The target was Muscle-specific protein 20-like isoform 2 from Parasitengona, possibly a single domain of it.

Target sequence: MAEATENTTKGGTNRAVASGLSKEVQRKIIAKRNKYVENEVLKWVFDVIGEKMPDANIEDVLHDGTKLCKFINELVPGYVTKINTSAEHYKSMENINTFLEACRKYGVHENDLFQTVDLYEKRDIGTVINCLVALARAVSRDSKFKGPQLTVDLSL

Starting binder sequence: EEEEEEEEEEDIEDYVDERYLKRRFKRKFRPLYRALERIKQRLMKEAKRKSDDDDDDDDDDVDFLWRLLFIVQSIQYILFRLFMRRYRRRRRRR

Co-folded model of the target and the binder:
Amino acid sequence: MAEATENTTKGGTNRAVASGLSKEVQRKIIAKRNKYVENEVLKWVFDVIGEKMPDANIEDVLHDGTKLCKFINELVPGYVTKINTSAEHYKSMENINTFLEACRKYGVHENDLFQTVDLYEKRDIGTVINCLVALARAVSRDSKFKGPQLTVDLSL
Amino acid sequence: EEEEEEEEEEDIEDYVDERYLKRRFKRKFRPLYRALERIKQRLMKEAKRKSDDDDDDDDDDVDFLWRLLFIVQSIQYILFRLFMRRYRRRRRRR
């Protein structure tokens, strides 16, 4: 049962035109797994910054970048000296960019980073989640970090 | 290539294909992608430098630089979307 869905996202050929029923089932499975990972990642972020996790979508919670900046400061104390709390468009993008720069310095591979518009314009939340998962792997290898670790169960 | 009713199926397939196609796009157009990345880096550096300066006139410059960054990122996004359409059109021709 562990690899009941060995059908992976390796590329187009094993996705040969599926019947409508098979596609609908796959869509529900992918959506449920994505929501699970999203919730675990958001819980991890809030565990690290020591705040109560709100009941909201990750893209709304992280939209202005303030939580991400607080998160980075737990990983690298003092890295972010100014967290913009204004709701102005460019202040939020500056926060998000500061987070991305810190991820790069912390060792997240360029291919796992997202662009500020992926989060701020909600264009690609999946890439944002993937970046946070990649960051969690880098954090798990950092012996200096003593805070909570991301434990994602991908057995859904 | 019409505006067909495959949008929902494409949205799910686009999510999975999209990550793969992003890597393929970046590799195939590496000089262009790297040039755009360098422009973004320079804009971000300058915006951060002016933002760290407490001069009120710099706030307008910081806003302008972030707006330019948004434009560059939007260009990358549009180019990537055009690449995906072309790739999918070729795949359908088999």

All structures and effects of sequence changes described here were computed, not measured.

The first mutant carried Asp17→Trp in the binder's second helix and Gln73→Asn in its fourth. Neither original residue had known partners, because the starting design could not be placed reliably on the target. At first pass, the pair was predicted to hurt binding. The mutant also lacked a dependable pose, so no contact could explain the decline, and it was set aside.

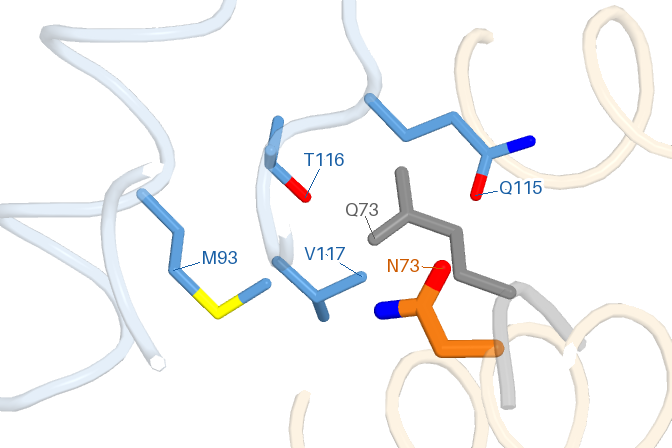
Gln73→Asn near the target's Met93, Gln115, Thr116 and Val117, with the old side chain in gray, the new one in orange and target residues in blue. These views use one predicted model apiece and draw its polar contacts as dashes; the description keeps to bonds found in a majority of the models.

The next mutant combined Ser51→Arg in the third helix with Phe70→Leu in the fourth, again at positions without known partners. Predicted affinity turned out far higher, and this became the best design so far. In the pose that emerged, Arg51 formed a salt bridge with the target's Glu94, hydrogen-bonded to Asn84 and packed against Tyr90 and Glu94, despite the like charge of nearby Lys91. Leu70 rested on the target's Met93, Thr116, Val117 and Tyr120. A long cation reaching an acid and a leucine covering a largely nonpolar patch both made chemical sense, but the credit could not be divided.

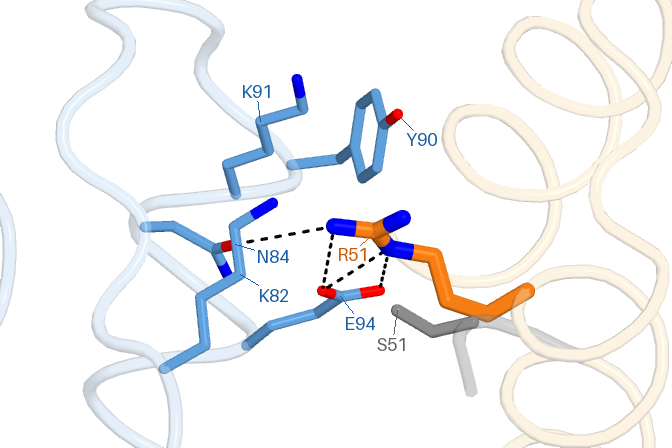
Ser51→Arg with the target's Lys82, Asn84, Tyr90, Lys91 and Glu94.

The binder was then altered by Lys26→Glu and Arg30→His. Lys26, in the second helix, had hydrogen-bonded to the target's Asn111, while Arg30 had no lasting partner. The modelled grip loosened greatly, and both replacements were dropped. Glu26 only grazed the target's Gln115, His30 found no partner, and the binder shifted, taking Leu70 off Thr116. Since the target's Asn111 lies between Glu110 and Asp112, reversing the charge beside it was a plausible cause.

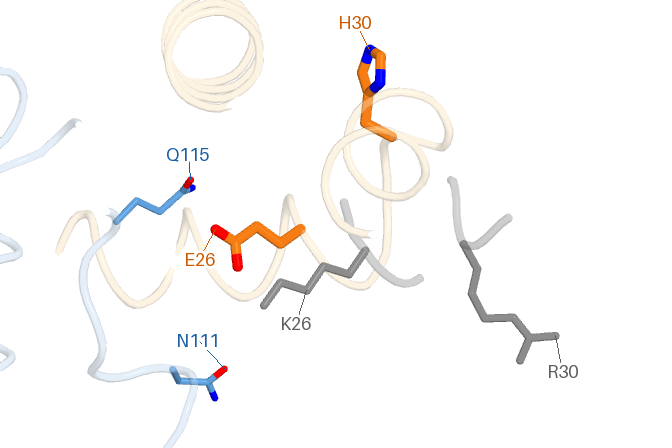
Lys26→Glu and Arg30→His with the target's Asn111 and Gln115.

Ile12→Ala shortened a loop residue that brushed the target's Ile30, and Arg51→Leu replaced the arginine engaging Asn84, Tyr90 and Glu94. Following these replacements, predicted binding was sharply reduced, and neither was kept. Leu51 still packed on the target's Glu94 but could form neither the salt bridge nor the hydrogen bond. As the pose moved, the binder's Met44 and Leu70 lost contacts too. The arginine's polar tip was probably the greater loss.

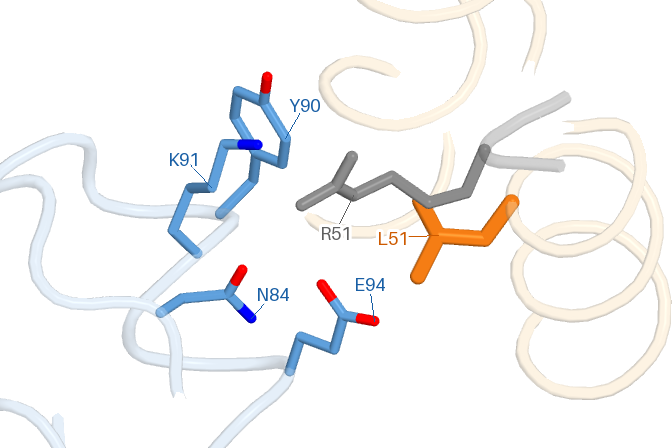
Arg51→Leu with the target's Asn84, Tyr90, Lys91 and Glu94.

Arg19→Gly came with Lys40→Arg. Arg19, in the second helix, had formed a salt bridge with the target's Asp112, and Lys40, in the third, a hydrogen bond with Gln115. The computed verdict was much weaker binding, so the pair was discarded. Gly19 made no stable contact. In a shifted pose, Arg40 reached the target's Asn97 and Glu101 but also approached the positive Arg104. Its new salt bridge evidently did not make up for the other changes, which included placing a flexible glycine in a helix.

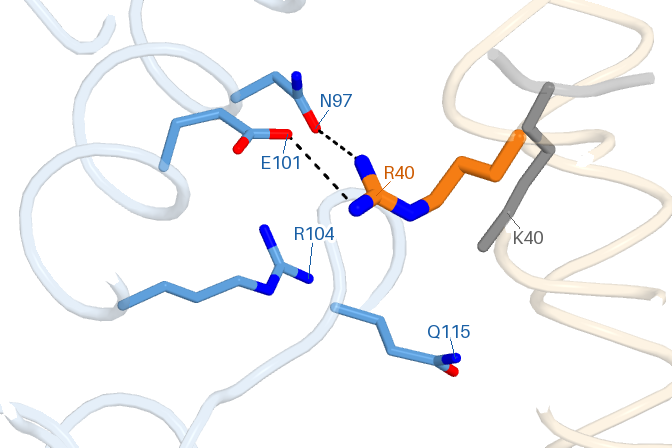
Lys40→Arg with the target's Asn97, Glu101, Arg104 and Gln115.

Ser74→Val and Tyr77→Ser changed successive turns of the fourth helix. Ser74 had hydrogen-bonded to the target's Arg123, and Tyr77 had lain against Arg123 and Asp124. The pair appeared to help predicted binding and was carried forward in the new best design so far. Val74 packed on the target's Val117 and Arg123, Ser77 made no persistent contact, and the pose adjusted. Valine may have extended the nonpolar contact beside Leu70, or removing the bulky tyrosine may have let the helix settle.

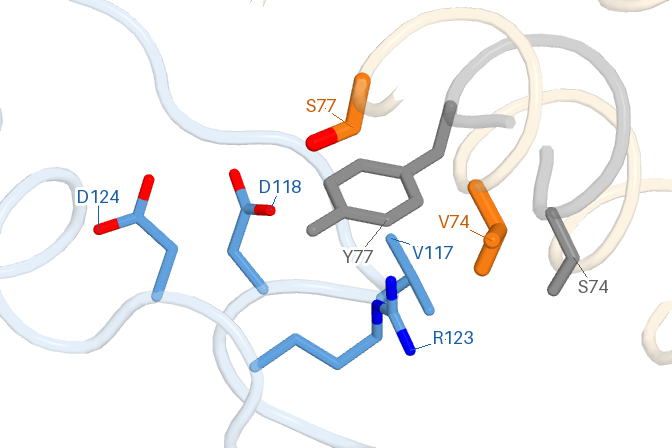
Ser74→Val and Tyr77→Ser with the target's Val117, Asp118, Arg123 and Asp124.

Another mutant paired Gln73→Glu with Phe83→Lys. Gln73 had packed on the target's Gln115 and Val117 and formed hydrogen bonds involving Gln115 and the backbone of Thr116 and Val117. Phe83 had no regular partner. Computed affinity came out lower, and the mutant was not retained. Glu73 kept the bonds to the backbone of Thr116 and Val117 but lost the one to Gln115. The binder's Lys40 also let go of Gln115, and Val74 of Val117. These losses may have mattered, as may an indirect effect of Lys83, which made no steady contact.

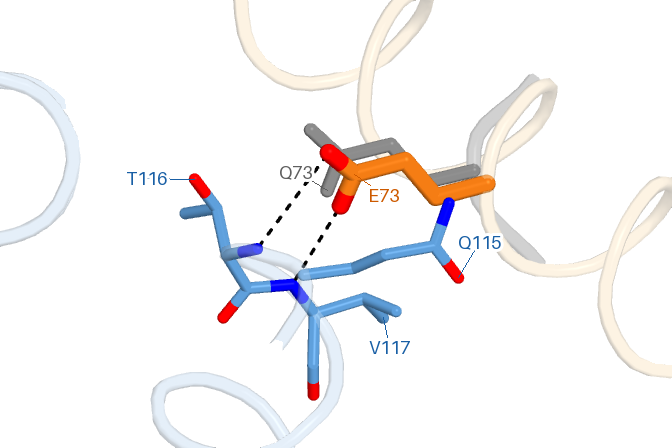
Gln73→Glu with the target's Gln115, Thr116 and Val117.

The same Gln73→Glu was next combined with Val62→Ile, at a fourth-helix position resting on the target's Tyr90. The predicted grip stayed about as it was, and the best design so far stood. Ile62 still packed on Tyr90, and Glu73 again bonded to the target's backbone. Both glutamine and glutamate can accept hydrogen bonds from backbone amides, which probably made the exchange tolerable. This shifted some suspicion for the preceding decline onto Phe83→Lys.

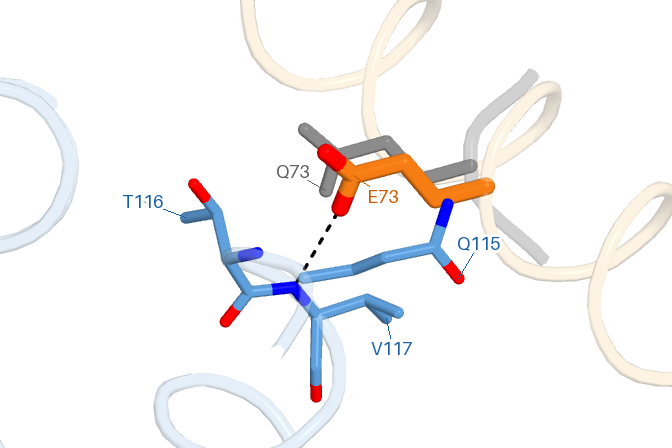
Gln73→Glu, from the mutant also carrying Val62→Ile, with the target's Gln115, Thr116 and Val117.

Arg51→Asn and Asp59→Glu both involved the target's Tyr90, on which Arg51 packed while bridging to Glu94, and to which Asp59 hydrogen-bonded. Following the two replacements, modelled binding was reduced, and they were dropped. Asn51 hydrogen-bonded to the target's Glu94 but no longer reached Asn84 or Tyr90. Glu59 lost its hydrogen bond and approached the target's acidic Glu88. A short, neutral side chain seemed only a partial substitute for arginine, though the new repulsion could also have contributed.

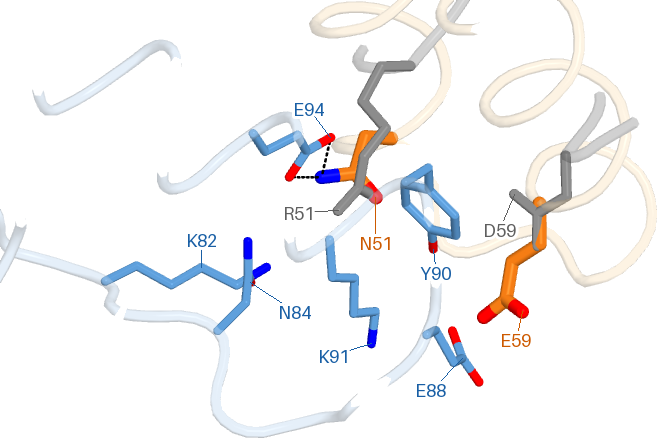
Arg51→Asn and Asp59→Glu with the target's Lys82, Asn84, Glu88, Tyr90, Lys91 and Glu94.

Glu18→Leu removed a second-helix acid lying near the target's Asp124, while Gln73→Glu again changed the residue beside Gln115, Thr116 and Val117. The prediction was that binding would be essentially unchanged, and the mutant was not adopted. Leu18 packed on the target's Asn130, Glu73 held its backbone bonds, and the binder's Asp14 gained a salt bridge to Arg33. Relieving a like-charge pairing and adding contacts thus brought no evident net benefit.

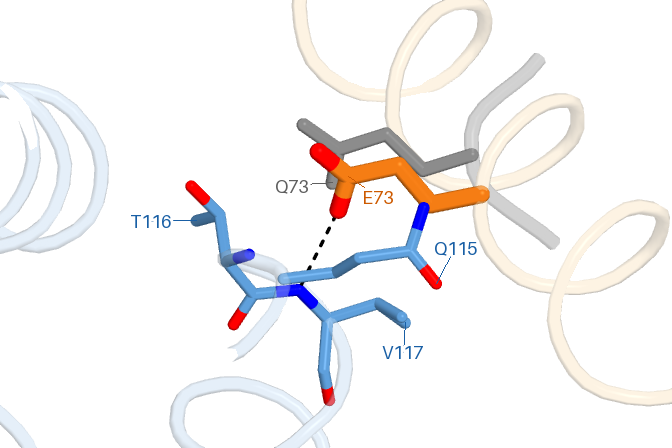
Gln73→Glu, from the mutant also carrying Glu18→Leu, with the target's Gln115, Thr116 and Val117.

Arg51→Tyr was tried with Leu70→Val, replacing the partner of the target's Asn84 and Glu94 and the leucine covering Met93, Thr116 and Val117. This pair was predicted to hurt binding severely and was discarded. Tyr51 packed on the target's Tyr90 and Lys91 without the arginine's polar bonds, and Val70 reached only Val117. The binder's Lys48 also lost its salt bridge to Glu101 as the pose moved. Loss of charge at one site and of reach at the other probably both counted.

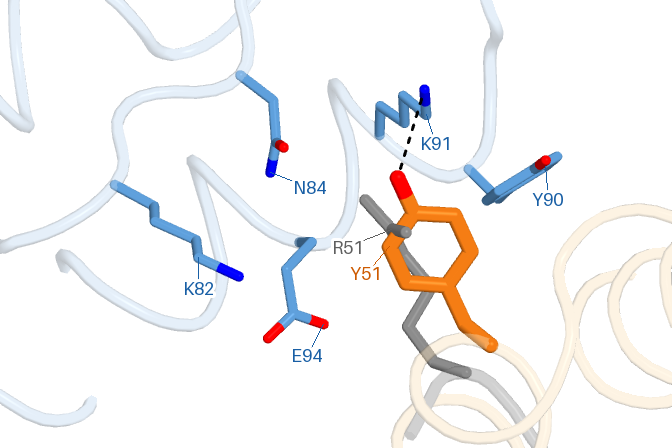
Arg51→Tyr with the target's Lys82, Asn84, Tyr90, Lys91 and Glu94.

Trp66→Met and Ile78→Phe both lay in the fourth helix. Trp66 had spread across the target's Tyr90, Met93, Glu94 and Asn97, whereas Ile78 scarcely met Arg123. Expected affinity proved far lower, and neither replacement was kept. Met66 retained only Tyr90 and Met93, Phe78 had no stable partner, and the bridge from Lys48 to the target's Glu101 disappeared. A slender methionine apparently could not cover the helical surface spanned by the broad indole ring.

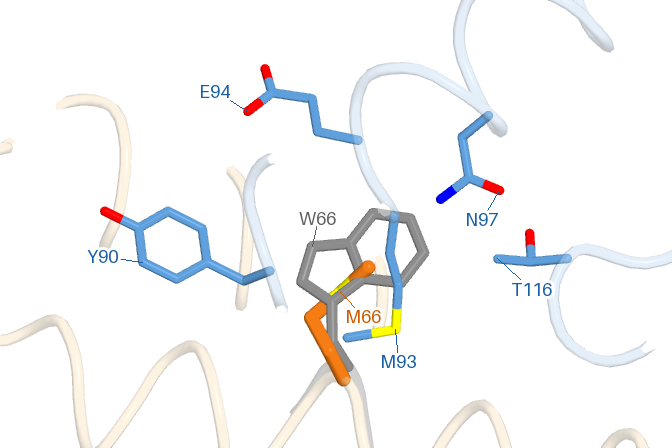
Trp66→Met with the target's Tyr90, Met93, Glu94, Asn97 and Thr116.

The binder was next altered by Ile12→Arg and Asp59→Leu. Ile12 now rested on the target's Lys23, and Asp59 bonded to Tyr90. The computed grip remained much the same, leaving the best design so far in place. Arg12 had no lasting contact and Leu59 only skimmed Tyr90, while the binder's Arg67 gained a hydrogen bond to His89. Both original contacts looked dispensable, which strengthened the case against the changes at position 51 in the earlier pairings.

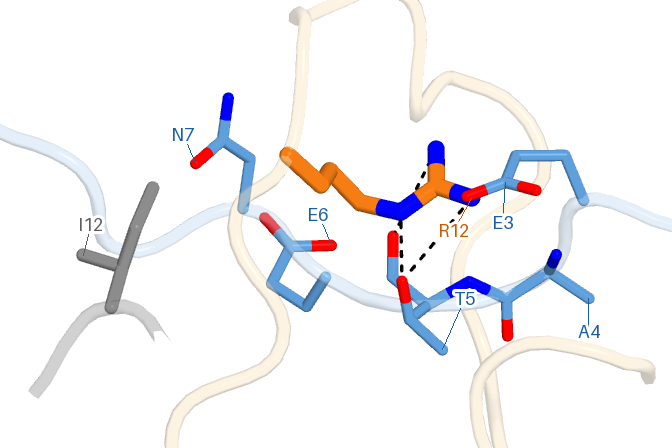
Ile12→Arg, with the old binder laid onto the new pose, beside the target's Glu3, Ala4, Thr5, Glu6 and Asn7.

Arg19→His and Arg51→Trp exchanged the arginines paired with the target's Asp112 and Glu94 for aromatic side chains. Following this change, predicted binding was greatly reduced, and the mutant was rejected. No reliable pose remained to inspect. Tryptophan is uncharged and histidine mostly so at neutral pH, so the loss of two salt bridges was a reasonable explanation.

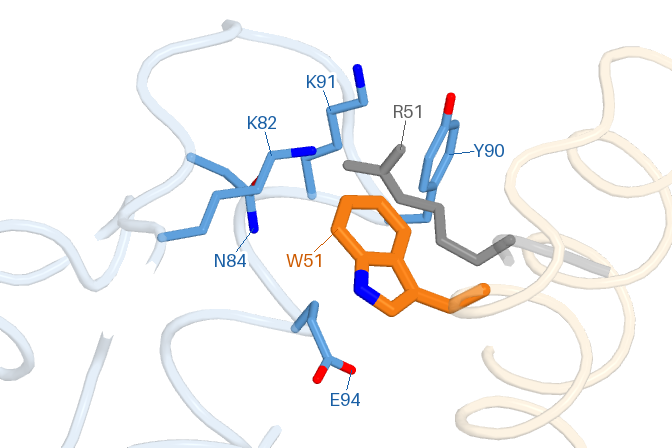
Arg51→Trp with the target's Lys82, Asn84, Tyr90, Lys91 and Glu94.

Glu2→Gln changed a first-helix residue with no regular partner, and Lys40→His replaced a hydrogen-bond partner of the target's Gln115. The model suggested much weaker binding, and the pair was dropped. The binder could no longer be placed with confidence. Position 40 was the likelier cause, having now figured in two steep declines. Its hydrogen bond alone did not explain them, however, since the neutral Glu73 mutants had lost that bond too.

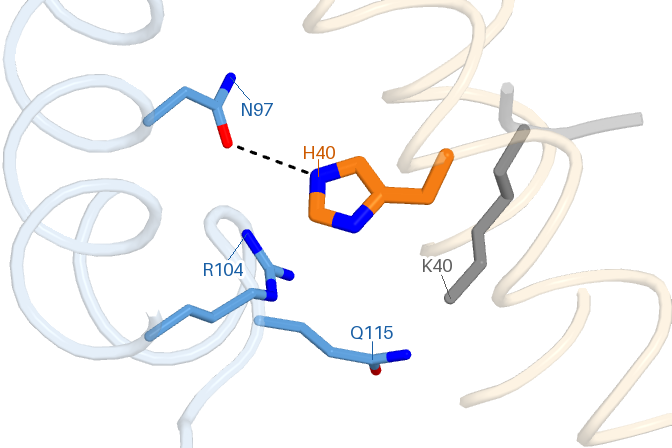
Lys40→His with the target's Asn97, Arg104 and Gln115.

Asp59→Gly and Val62→Ile changed two residues touching the target's Tyr90. The pair seemed neutral for predicted binding and was not carried forward. Gly59 made only glancing contact, Ile62 preserved the packing, and the binder's Arg67 again bonded to the target's His89. The aspartate's hydrogen bond once more appeared optional, and either branched hydrophobic residue seemed to serve at position 62.

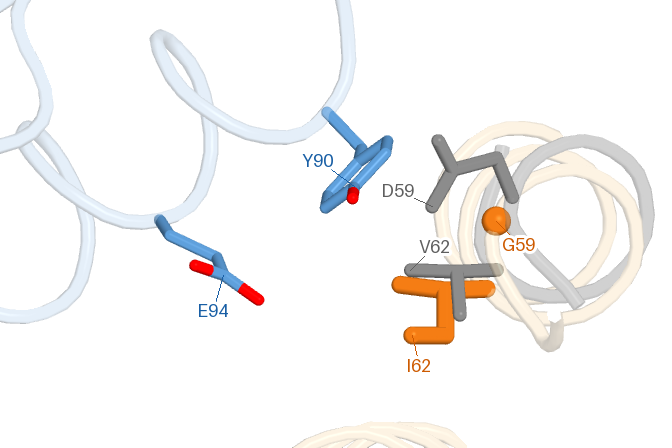
Val62→Ile and Asp59→Gly with the target's Tyr90 and Glu94.

Trp66→Ala removed the ring lying across the target's Tyr90, Met93, Glu94 and Asn97, and Arg92→Met changed a residue with no stable contact near the binder's end. Modelled affinity turned out far lower, and the mutant was set aside. It had no dependable pose. Together with the methionine result, this pointed to a need for a large packing surface at position 66, although neither replacement was tested alone.

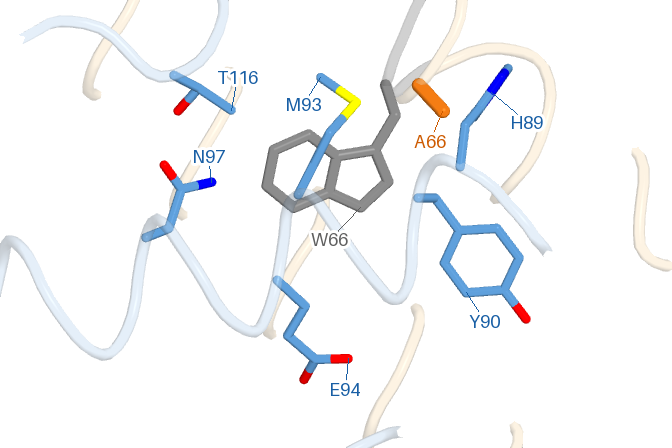
Trp66→Ala with the target's His89, Tyr90, Met93, Glu94, Asn97 and Thr116.

Tyr15→Phe and Arg19→Leu altered the second helix, where Tyr15 had no consistent partner and Arg19 packed and paired with the target's Asp112. The predicted grip loosened, and neither replacement was kept. Neither new side chain held a contact, and the shifted pose separated Val74 from the target's Val117. Glycine, histidine and leucine at position 19 had all accompanied declines, suggesting that the positive charge mattered.

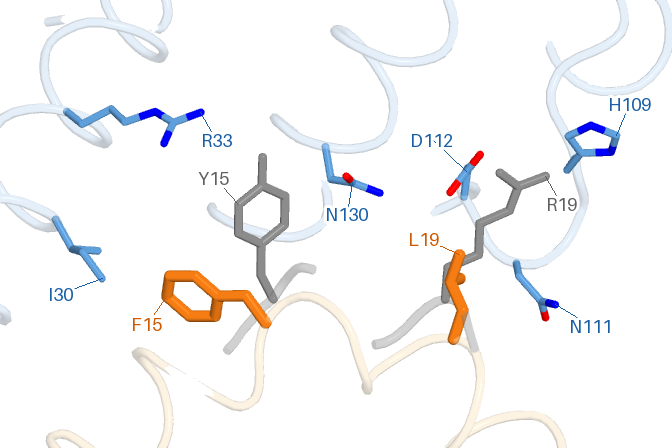
Arg19→Leu and Tyr15→Phe with the target's Ile30, Arg33, His109, Asn111, Asp112 and Asn130.

The best design overall carried Ser51→Arg, Phe70→Leu, Ser74→Val and Tyr77→Ser. It had a confidently modelled interface and far better predicted binding than the starting design.

Final binder sequence: EEEEEEEEEEDIEDYVDERYLKRRFKRKFRPLYRALERIKQRLMKEAKRKRDDDDDDDDDDVDFLWRLLLIVQVIQSILFRLFMRRYRRRRRRR

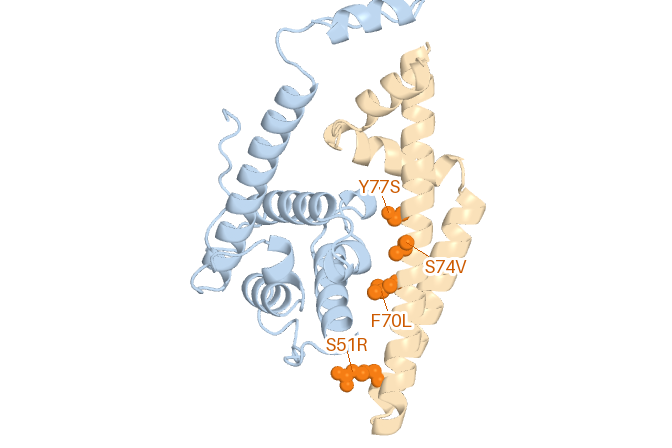
The final complex, with the target in pale blue, the binder in pale orange and the side chains that differ from the start as orange spheres.

The predictions favored a binder that laid nonpolar side chains along its fourth helix: a broad tryptophan at 66 over the target's Tyr90, Met93, Glu94 and Asn97, leucine at 70 over Met93, Thr116 and Val117, and valine at 74 against Val117, together with serine at 77. Position 73 accommodated glutamine or glutamate as a partner for the target's backbone. Around this core they favored long, positive side chains, above all Arg51 for the target's Glu94 and Asn84, then Arg19 for Asp112, with lysines at 26 and 40. Binder positions 12, 18, 59 and 62 appeared more forgiving. Because replacements always came in pairs, these assignments remained inferences, but the predictions argued against shrinking Trp66 or Leu70, neutralizing Arg19 or Arg51, exchanging Lys40, or placing an acid at position 26.